The site on this bacterial cysteine-rich CPCC domain-containing protein posed a mixed chemical problem. Aromatic and aliphatic side chains lay on its strands and loops among acidic and basic ones, so a nanobody had to cover greasy surface while accommodating the charges beside it. Every structure and binding outcome described here was computed, and none was measured.

Target sequence: MLVSSILNSEVMMVRYTCPCCGYQTLEEEPPGTYDICRICFWENDGVQFDDPDYEGGANTVSLRQAQQNYIQFGASERLFCDDVRKPNKHDRKDPDWRPFSSKLT

Starting nanobody: QVQLQESGGGLVQAGGSLRLSCAASGSIGDITKMTWYRQAPGKQREWVATMTKGGIITYASSVEGRFTLSRDNAKNTVYLQMNSLKPEDTAVYYCNLLQDYDPYWGQGTQVTVSS

Numbering runs sequentially along each chain and follows no antibody scheme. In the starting model, the binder's framework residues Tyr37, Arg45 and Trp47 gathered around target Tyr34, while its Lys33 and Tyr37 made polar contacts with target Glu43. Binder Thr32 in CDR1, with Leu98 and Tyr101 in CDR3, lay against target Phe41, and CDR2 met the target loop bearing Leu79 and Phe80. Each mutant was made from, and compared with, the template, meaning the best design up to that point.

The Tyr101Val change did essentially nothing to predicted binding, and the starting design remained the template. The CDR3 tyrosine had rested against target Phe41, Asp83, Val84 and Arg85. Valine kept Phe41 and Arg85, and picked up target Arg38 through packing and a hydrogen bond from its own backbone, which may have offset the loss of the ring.

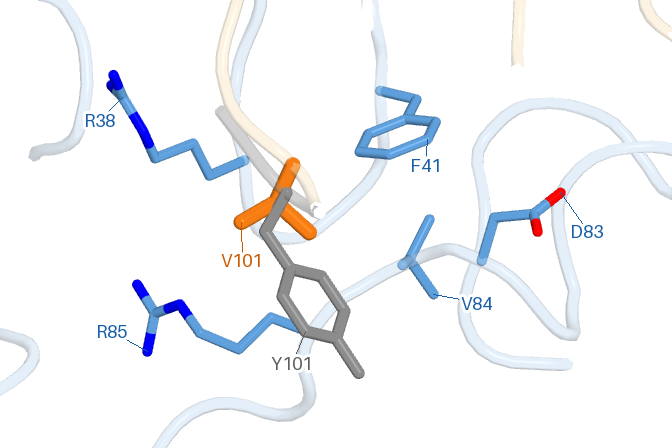
Binder Tyr101Val, with the old side chain in gray, the new one in orange, and target Arg38, Phe41, Asp83, Val84 and Arg85 in blue. These views use one predicted model apiece and draw its polar contacts as dashes; the discussion ignores those that don't recur across predictions.

Carrying Lys33Leu/Leu98Tyr, the binder formed a weaker predicted interaction than the template did. Its Lys33 had paired with target Glu43, and its Leu98 had sat against target Ile36 and Phe41. The mutant could not be placed reliably. Leucine cannot form a salt bridge and tyrosine needs more room than leucine, so either change could have been responsible.

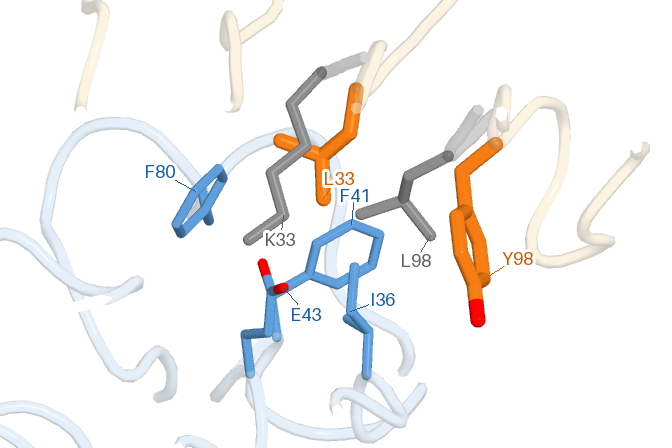
Binder Lys33Leu/Leu98Tyr beside target Ile36, Phe41, Glu43 and Phe80.

Per the model, Thr35Ile/Leu98Asp probably lowered affinity a great deal. Binder Thr35, in CDR1, had only grazed target Glu43, whereas Leu98 had faced the hydrocarbon of target Ile36 and Phe41. Burying a carboxylate there should be costly, but with two changes and no trustworthy geometry, that remained an inference.

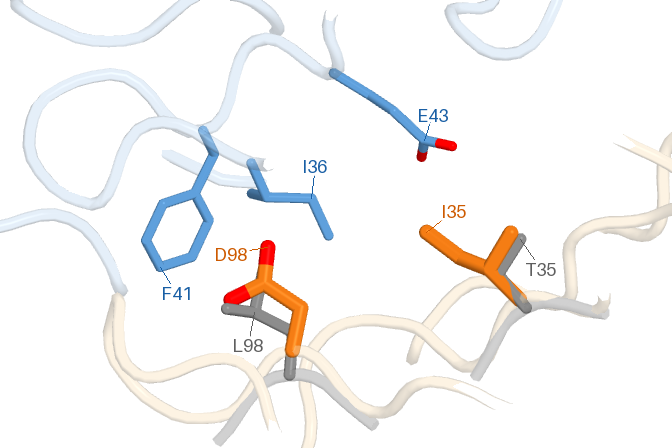
The Thr35Ile/Leu98Asp mutant laid onto the template's pose, with target Ile36, Phe41 and Glu43.

The effect of Thr50Val was to reduce predicted binding. This CDR2 threonine had made only marginal contact with target Ala58, and valine merely exchanges its hydroxyl for a methyl group. The mutant's position on the target was uncertain, and the contacts did not explain the loss.

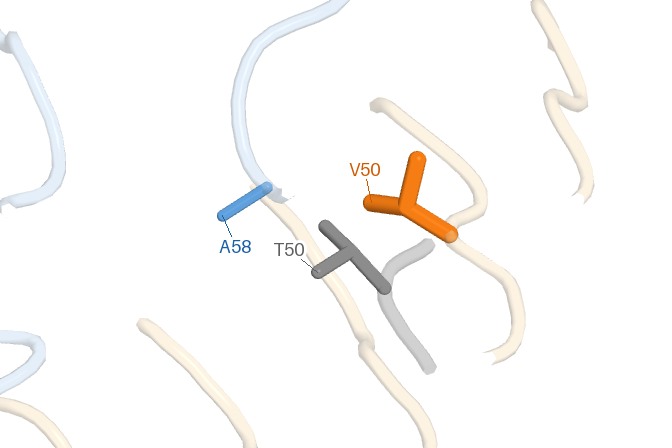
Binder Thr50Val near target Ala58.

With Lys53Tyr, the modelled interaction was far weaker than the template's. The CDR2 lysine had lain along target Leu79 and Asp83, hydrogen bonding to the backbone of the first and forming a salt bridge with the second. No dependable arrangement emerged for the mutant. Losing those polar contacts without compensation, or introducing a rigid ring there, could have accounted for the drop.

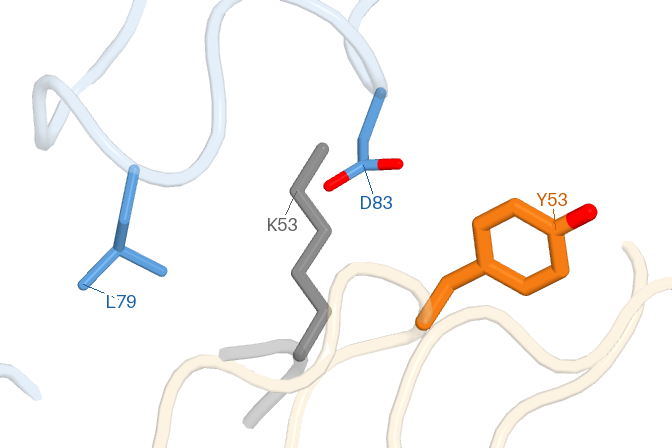
Binder Lys53Tyr with target Leu79 and Asp83.

According to the model, Leu98Gly probably lowered affinity. Glycine removed the side chain that had covered target Ile36 and Phe41, and the binder's placement became doubtful. Since this change stood alone, it suggested that the leucine itself mattered. A need for a medium-sized hydrophobic group there would also fit the earlier double mutants containing tyrosine and aspartate.

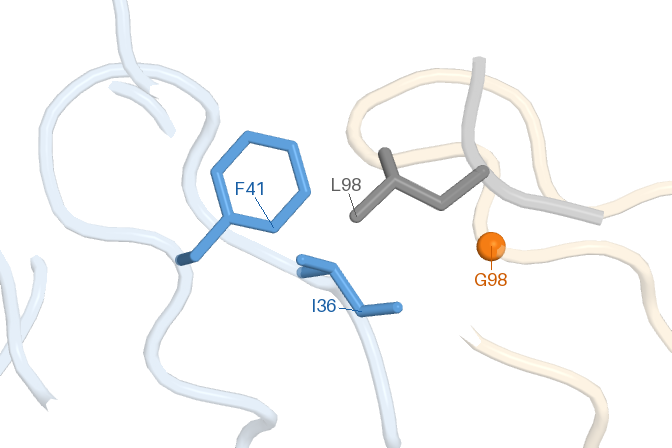
Binder Leu98Gly facing target Ile36 and Phe41.

What Thr32Ile did to predicted binding was improve it, and this mutant became the template. Threonine had already touched target Phe41 and Phe80, and isoleucine kept both while reaching target Asp83. Both side chains branch at the beta carbon, so the gain probably came from offering the two aromatic rings hydrocarbon in place of a hydroxyl.

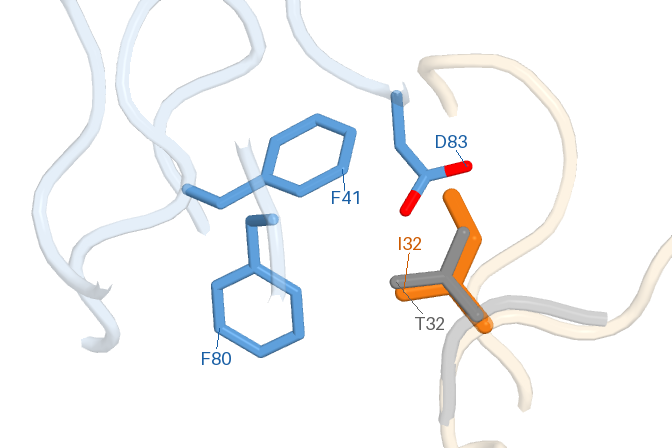
Binder Thr32Ile among target Phe41, Phe80 and Asp83.

Carrying Ile32Ser, the binder was predicted to hold the target less tightly than the template did. Serine stayed against target Phe41 and hydrogen bonded to Asp83, but gave up Phe80. Farther away, target Tyr34 lost its packing with binder Arg45 and its hydrogen bond to the backbone of binder Trp47. The new polar contact apparently did not repay these losses.

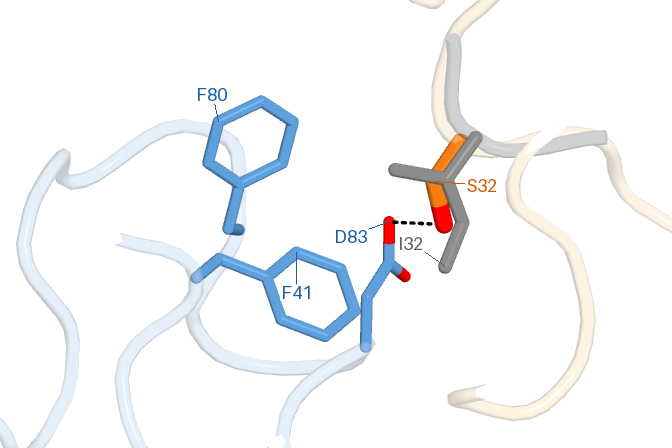
Binder Ile32Ser with target Phe41, Phe80 and Asp83.

Per the model, Pro103Ser probably boosted affinity, and the serine joined Ile32 in the template. The CDR3 proline had made no persistent contact with the target, and serine only brushed target Ile36, too little to explain the gain. Freeing the backbone from the proline ring may have let the loop settle more comfortably.

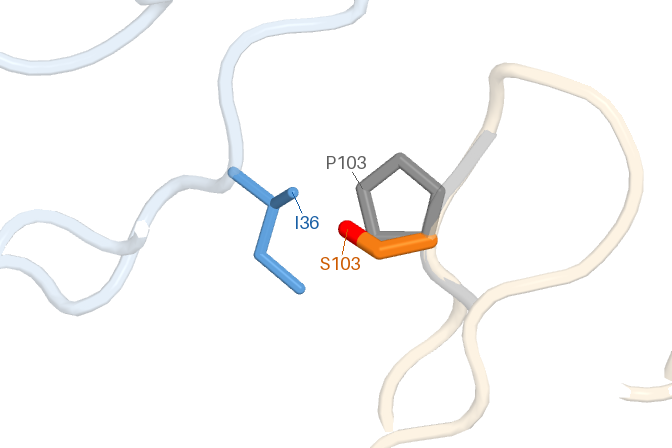
Binder Pro103Ser near target Ile36.

The effect of Lys53Asn/Thr58Trp was to improve computed binding, and both CDR2 changes entered the template. Asparagine gave up the lysine's contacts with target Leu79 and Asp83, including the salt bridge. Where binder Thr58 had merely skimmed target Thr60, tryptophan spread over target Ala58, Thr60 and Leu79 and hydrogen bonded to the Ala58 backbone. Binder Lys33 also gained contact with target Phe80, while binder Thr52 eased away from Leu79. The indole looked the likelier contributor, though this mutant alone could not separate the two changes.

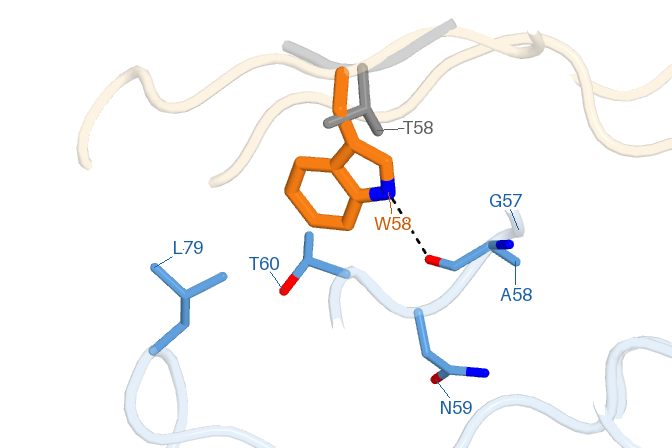
Binder Thr58Trp with target Gly57, Ala58, Asn59, Thr60 and Leu79.

With the reversion Trp58Thr, the predicted interaction was far weaker than the template's. Threonine again made only glancing contact with target Thr60, the hydrogen bond to the target backbone disappeared, and binder Ile56 came off target Leu79. Because Asn53 was retained, this isolated the tryptophan's contribution. Its broad ring and NH donor seemed well suited to a loop of small residues with accessible backbone.

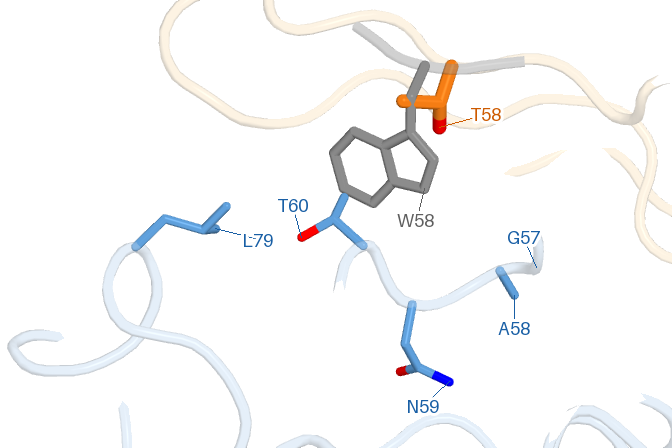
Binder Trp58Thr beside target Gly57, Ala58, Asn59, Thr60 and Leu79.

In the model, Lys33Pro probably lowered affinity sharply. The lysine had bridged to target Glu43 and leaned on Phe80, and the mutant had no reliable docked arrangement. Proline removes the charge and constrains the backbone, and either could have hurt. The earlier mutant with leucine here had also lacked that charge and fared worse.

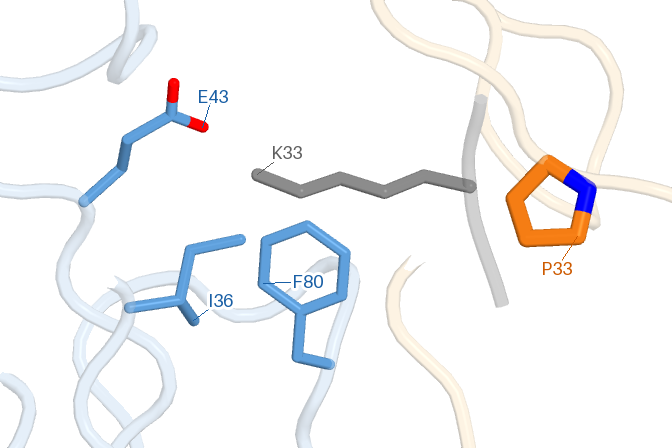
The Lys33Pro mutant laid onto the template's pose, with target Ile36, Glu43 and Phe80.

The Asp102Glu change reduced predicted binding. Both acids formed a salt bridge from CDR3 to target Arg38, so the contacts offered no explanation. The longer, more flexible glutamate may simply have paid more to hold the same pairing.

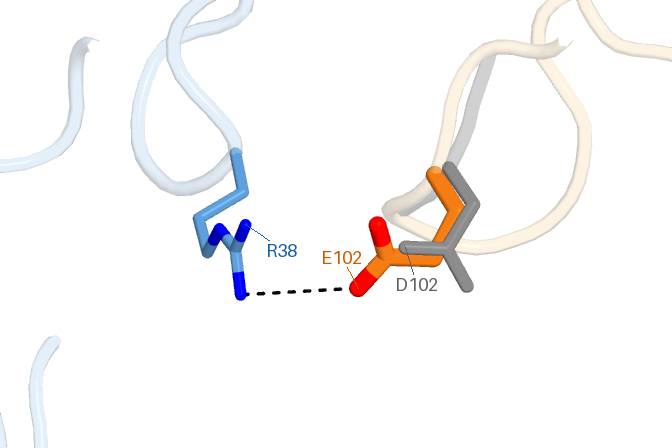
Binder Asp102Glu with target Arg38.

Carrying Asp102Gly, the binder formed a modelled interaction that about matched the template's, and the aspartate stayed. Glycine lost the salt bridge to target Arg38, and neighboring binder Tyr101 lost contact with target Val84. The ion pair therefore seemed to be worth little overall, unless glycine's backbone freedom made up for it.

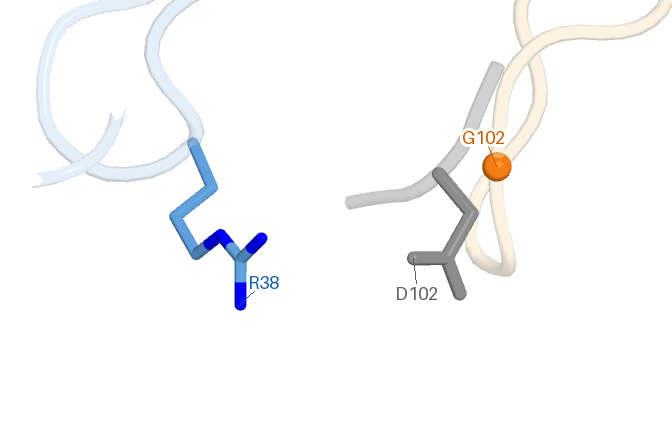
Binder Asp102Gly near target Arg38.

Per the model, Thr52Ser/Tyr101Ala probably lowered affinity by a wide margin. Binder Thr52 had lain at the edge of target Leu79 and Phe80, and serine kept only a light touch on Leu79. Alanine at 101 retained target Phe41 and met Arg38, but lost Val84 and Arg85. Removing the ring was the larger structural change and the more plausible cause, although the serine could not be cleared.

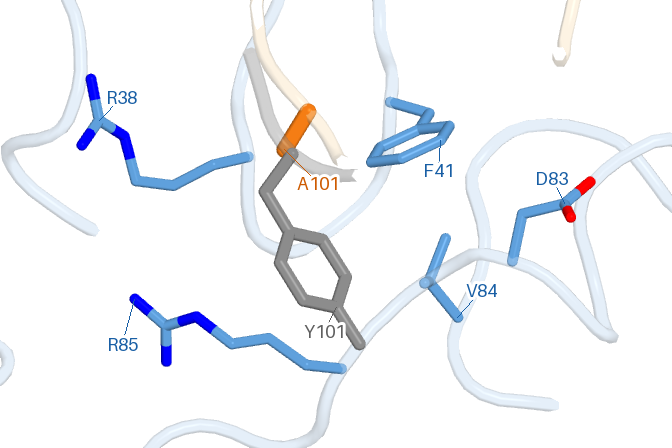
Binder Tyr101Ala with target Arg38, Phe41, Asp83, Val84 and Arg85.

What Asp100Asn/Tyr101Gly did to computed binding was reduce it greatly. The slight contact of binder Asp100 with target Phe41 vanished with asparagine. Glycine at 101 scarcely reached Phe41 and made none of the tyrosine's contacts with target Val84 and Arg85. Again the changes were confounded, but both mutants that cut position 101 to alanine or less had fared badly.

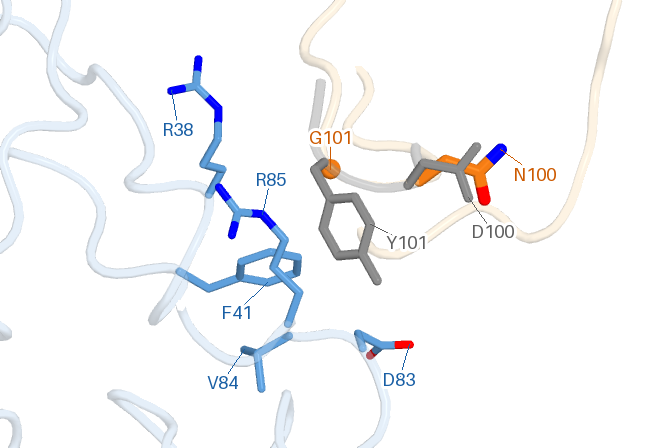
Binder Asp100Asn/Tyr101Gly with target Arg38, Phe41, Asp83, Val84 and Arg85.

With Tyr101Phe, the predicted interaction was on a par with the template's, and tyrosine was kept. Phenylalanine preserved the contacts with target Phe41, Val84 and Arg85 and added Arg38. The hydroxyl thus appeared dispensable. Together with the valine tolerated in the starting design, this suggested that the position needed some nonpolar bulk, not necessarily a ring.

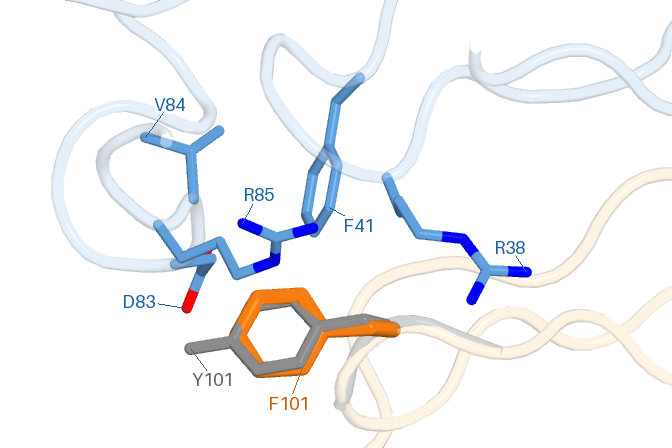
Binder Tyr101Phe among target Arg38, Phe41, Asp83, Val84 and Arg85.

According to the model, Ile56Ser probably lowered affinity. The CDR2 isoleucine had rested on target Leu79, which serine hardly reached. Binder Tyr101 gained a contact with target Arg38, but that apparently did not replace the lost meeting of two aliphatic side chains.

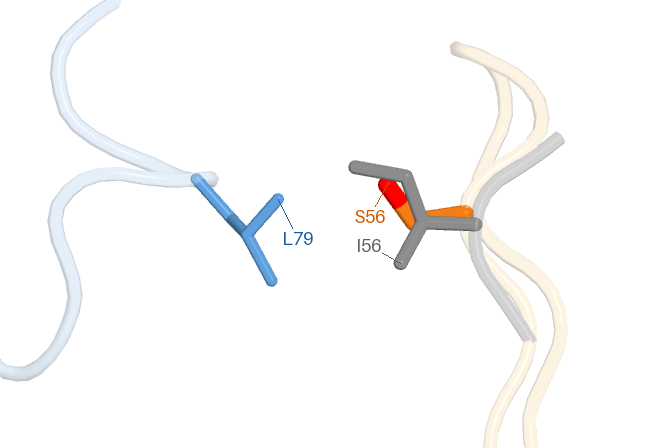
Binder Ile56Ser beside target Leu79.

The Ile32Val change did essentially nothing to predicted binding, and the template kept isoleucine. Valine touched the same target residues, Phe41, Phe80 and Asp83. Since it is nearly the size and shape of the original threonine, the result supported the idea that nonpolar character mattered more here than extra length.

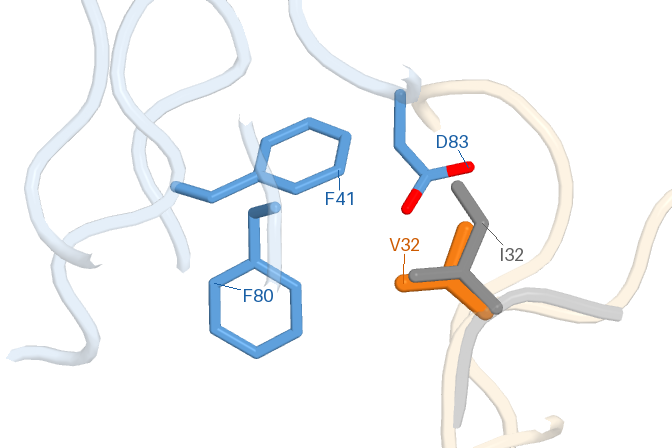
Binder Ile32Val with target Phe41, Phe80 and Asp83.

The best design overall carried Thr32Ile/Lys53Asn/Thr58Trp/Pro103Ser. It was predicted to bind far better than the starting nanobody, although its interface was modelled with only moderate confidence.

Final nanobody: QVQLQESGGGLVQAGGSLRLSCAASGSIGDIIKMTWYRQAPGKQREWVATMTNGGIIWYASSVEGRFTLSRDNAKNTVYLQMNSLKPEDTAVYYCNLLQDYDSYWGQGTQVTVSS

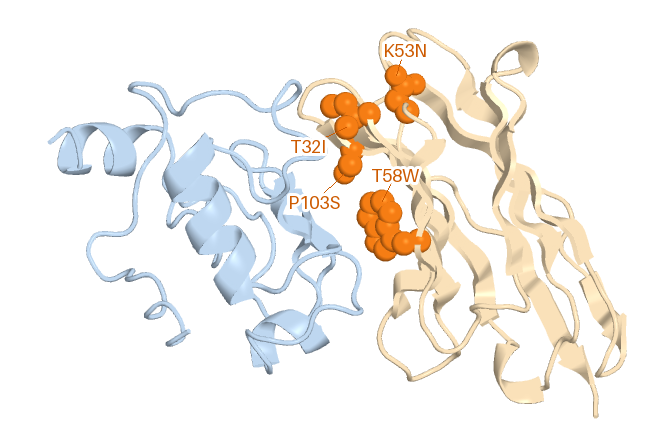
The whole final complex, with the target in pale blue, the binder in pale orange, and the side chains that differ from the start as orange spheres.

Taken together, the predictions favored a binder that covered the target's hydrophobic side chains. That meant isoleucine or valine at binder position 32 against target Phe41 and Phe80, leucine at 98 against Ile36 and Phe41, and isoleucine at 56 against Leu79. Position 101 accepted tyrosine or phenylalanine, and valine in the starting design. Tryptophan at binder position 58 had especially clear support, spanning target Ala58, Thr60 and Leu79 while hydrogen bonding to the backbone. Serine was preferred to proline at 103. The binder's Tyr37, Arg45 and Trp47 still surrounded target Tyr34 in the final model, but were never varied.

Among the charges, the predictions favored keeping binder Lys33 opposite target Glu43, whereas the salt bridge from Asp102 could be spared, as could that from Lys53 when asparagine arrived together with Trp58. They argued against serine at binder positions 32 or 56, proline at 33, valine at 50, tyrosine at 53, glycine at 98 and glutamate at 102. On the weaker evidence of double mutants, they also discouraged aspartate or tyrosine at 98 and trimming 101 to alanine or glycine.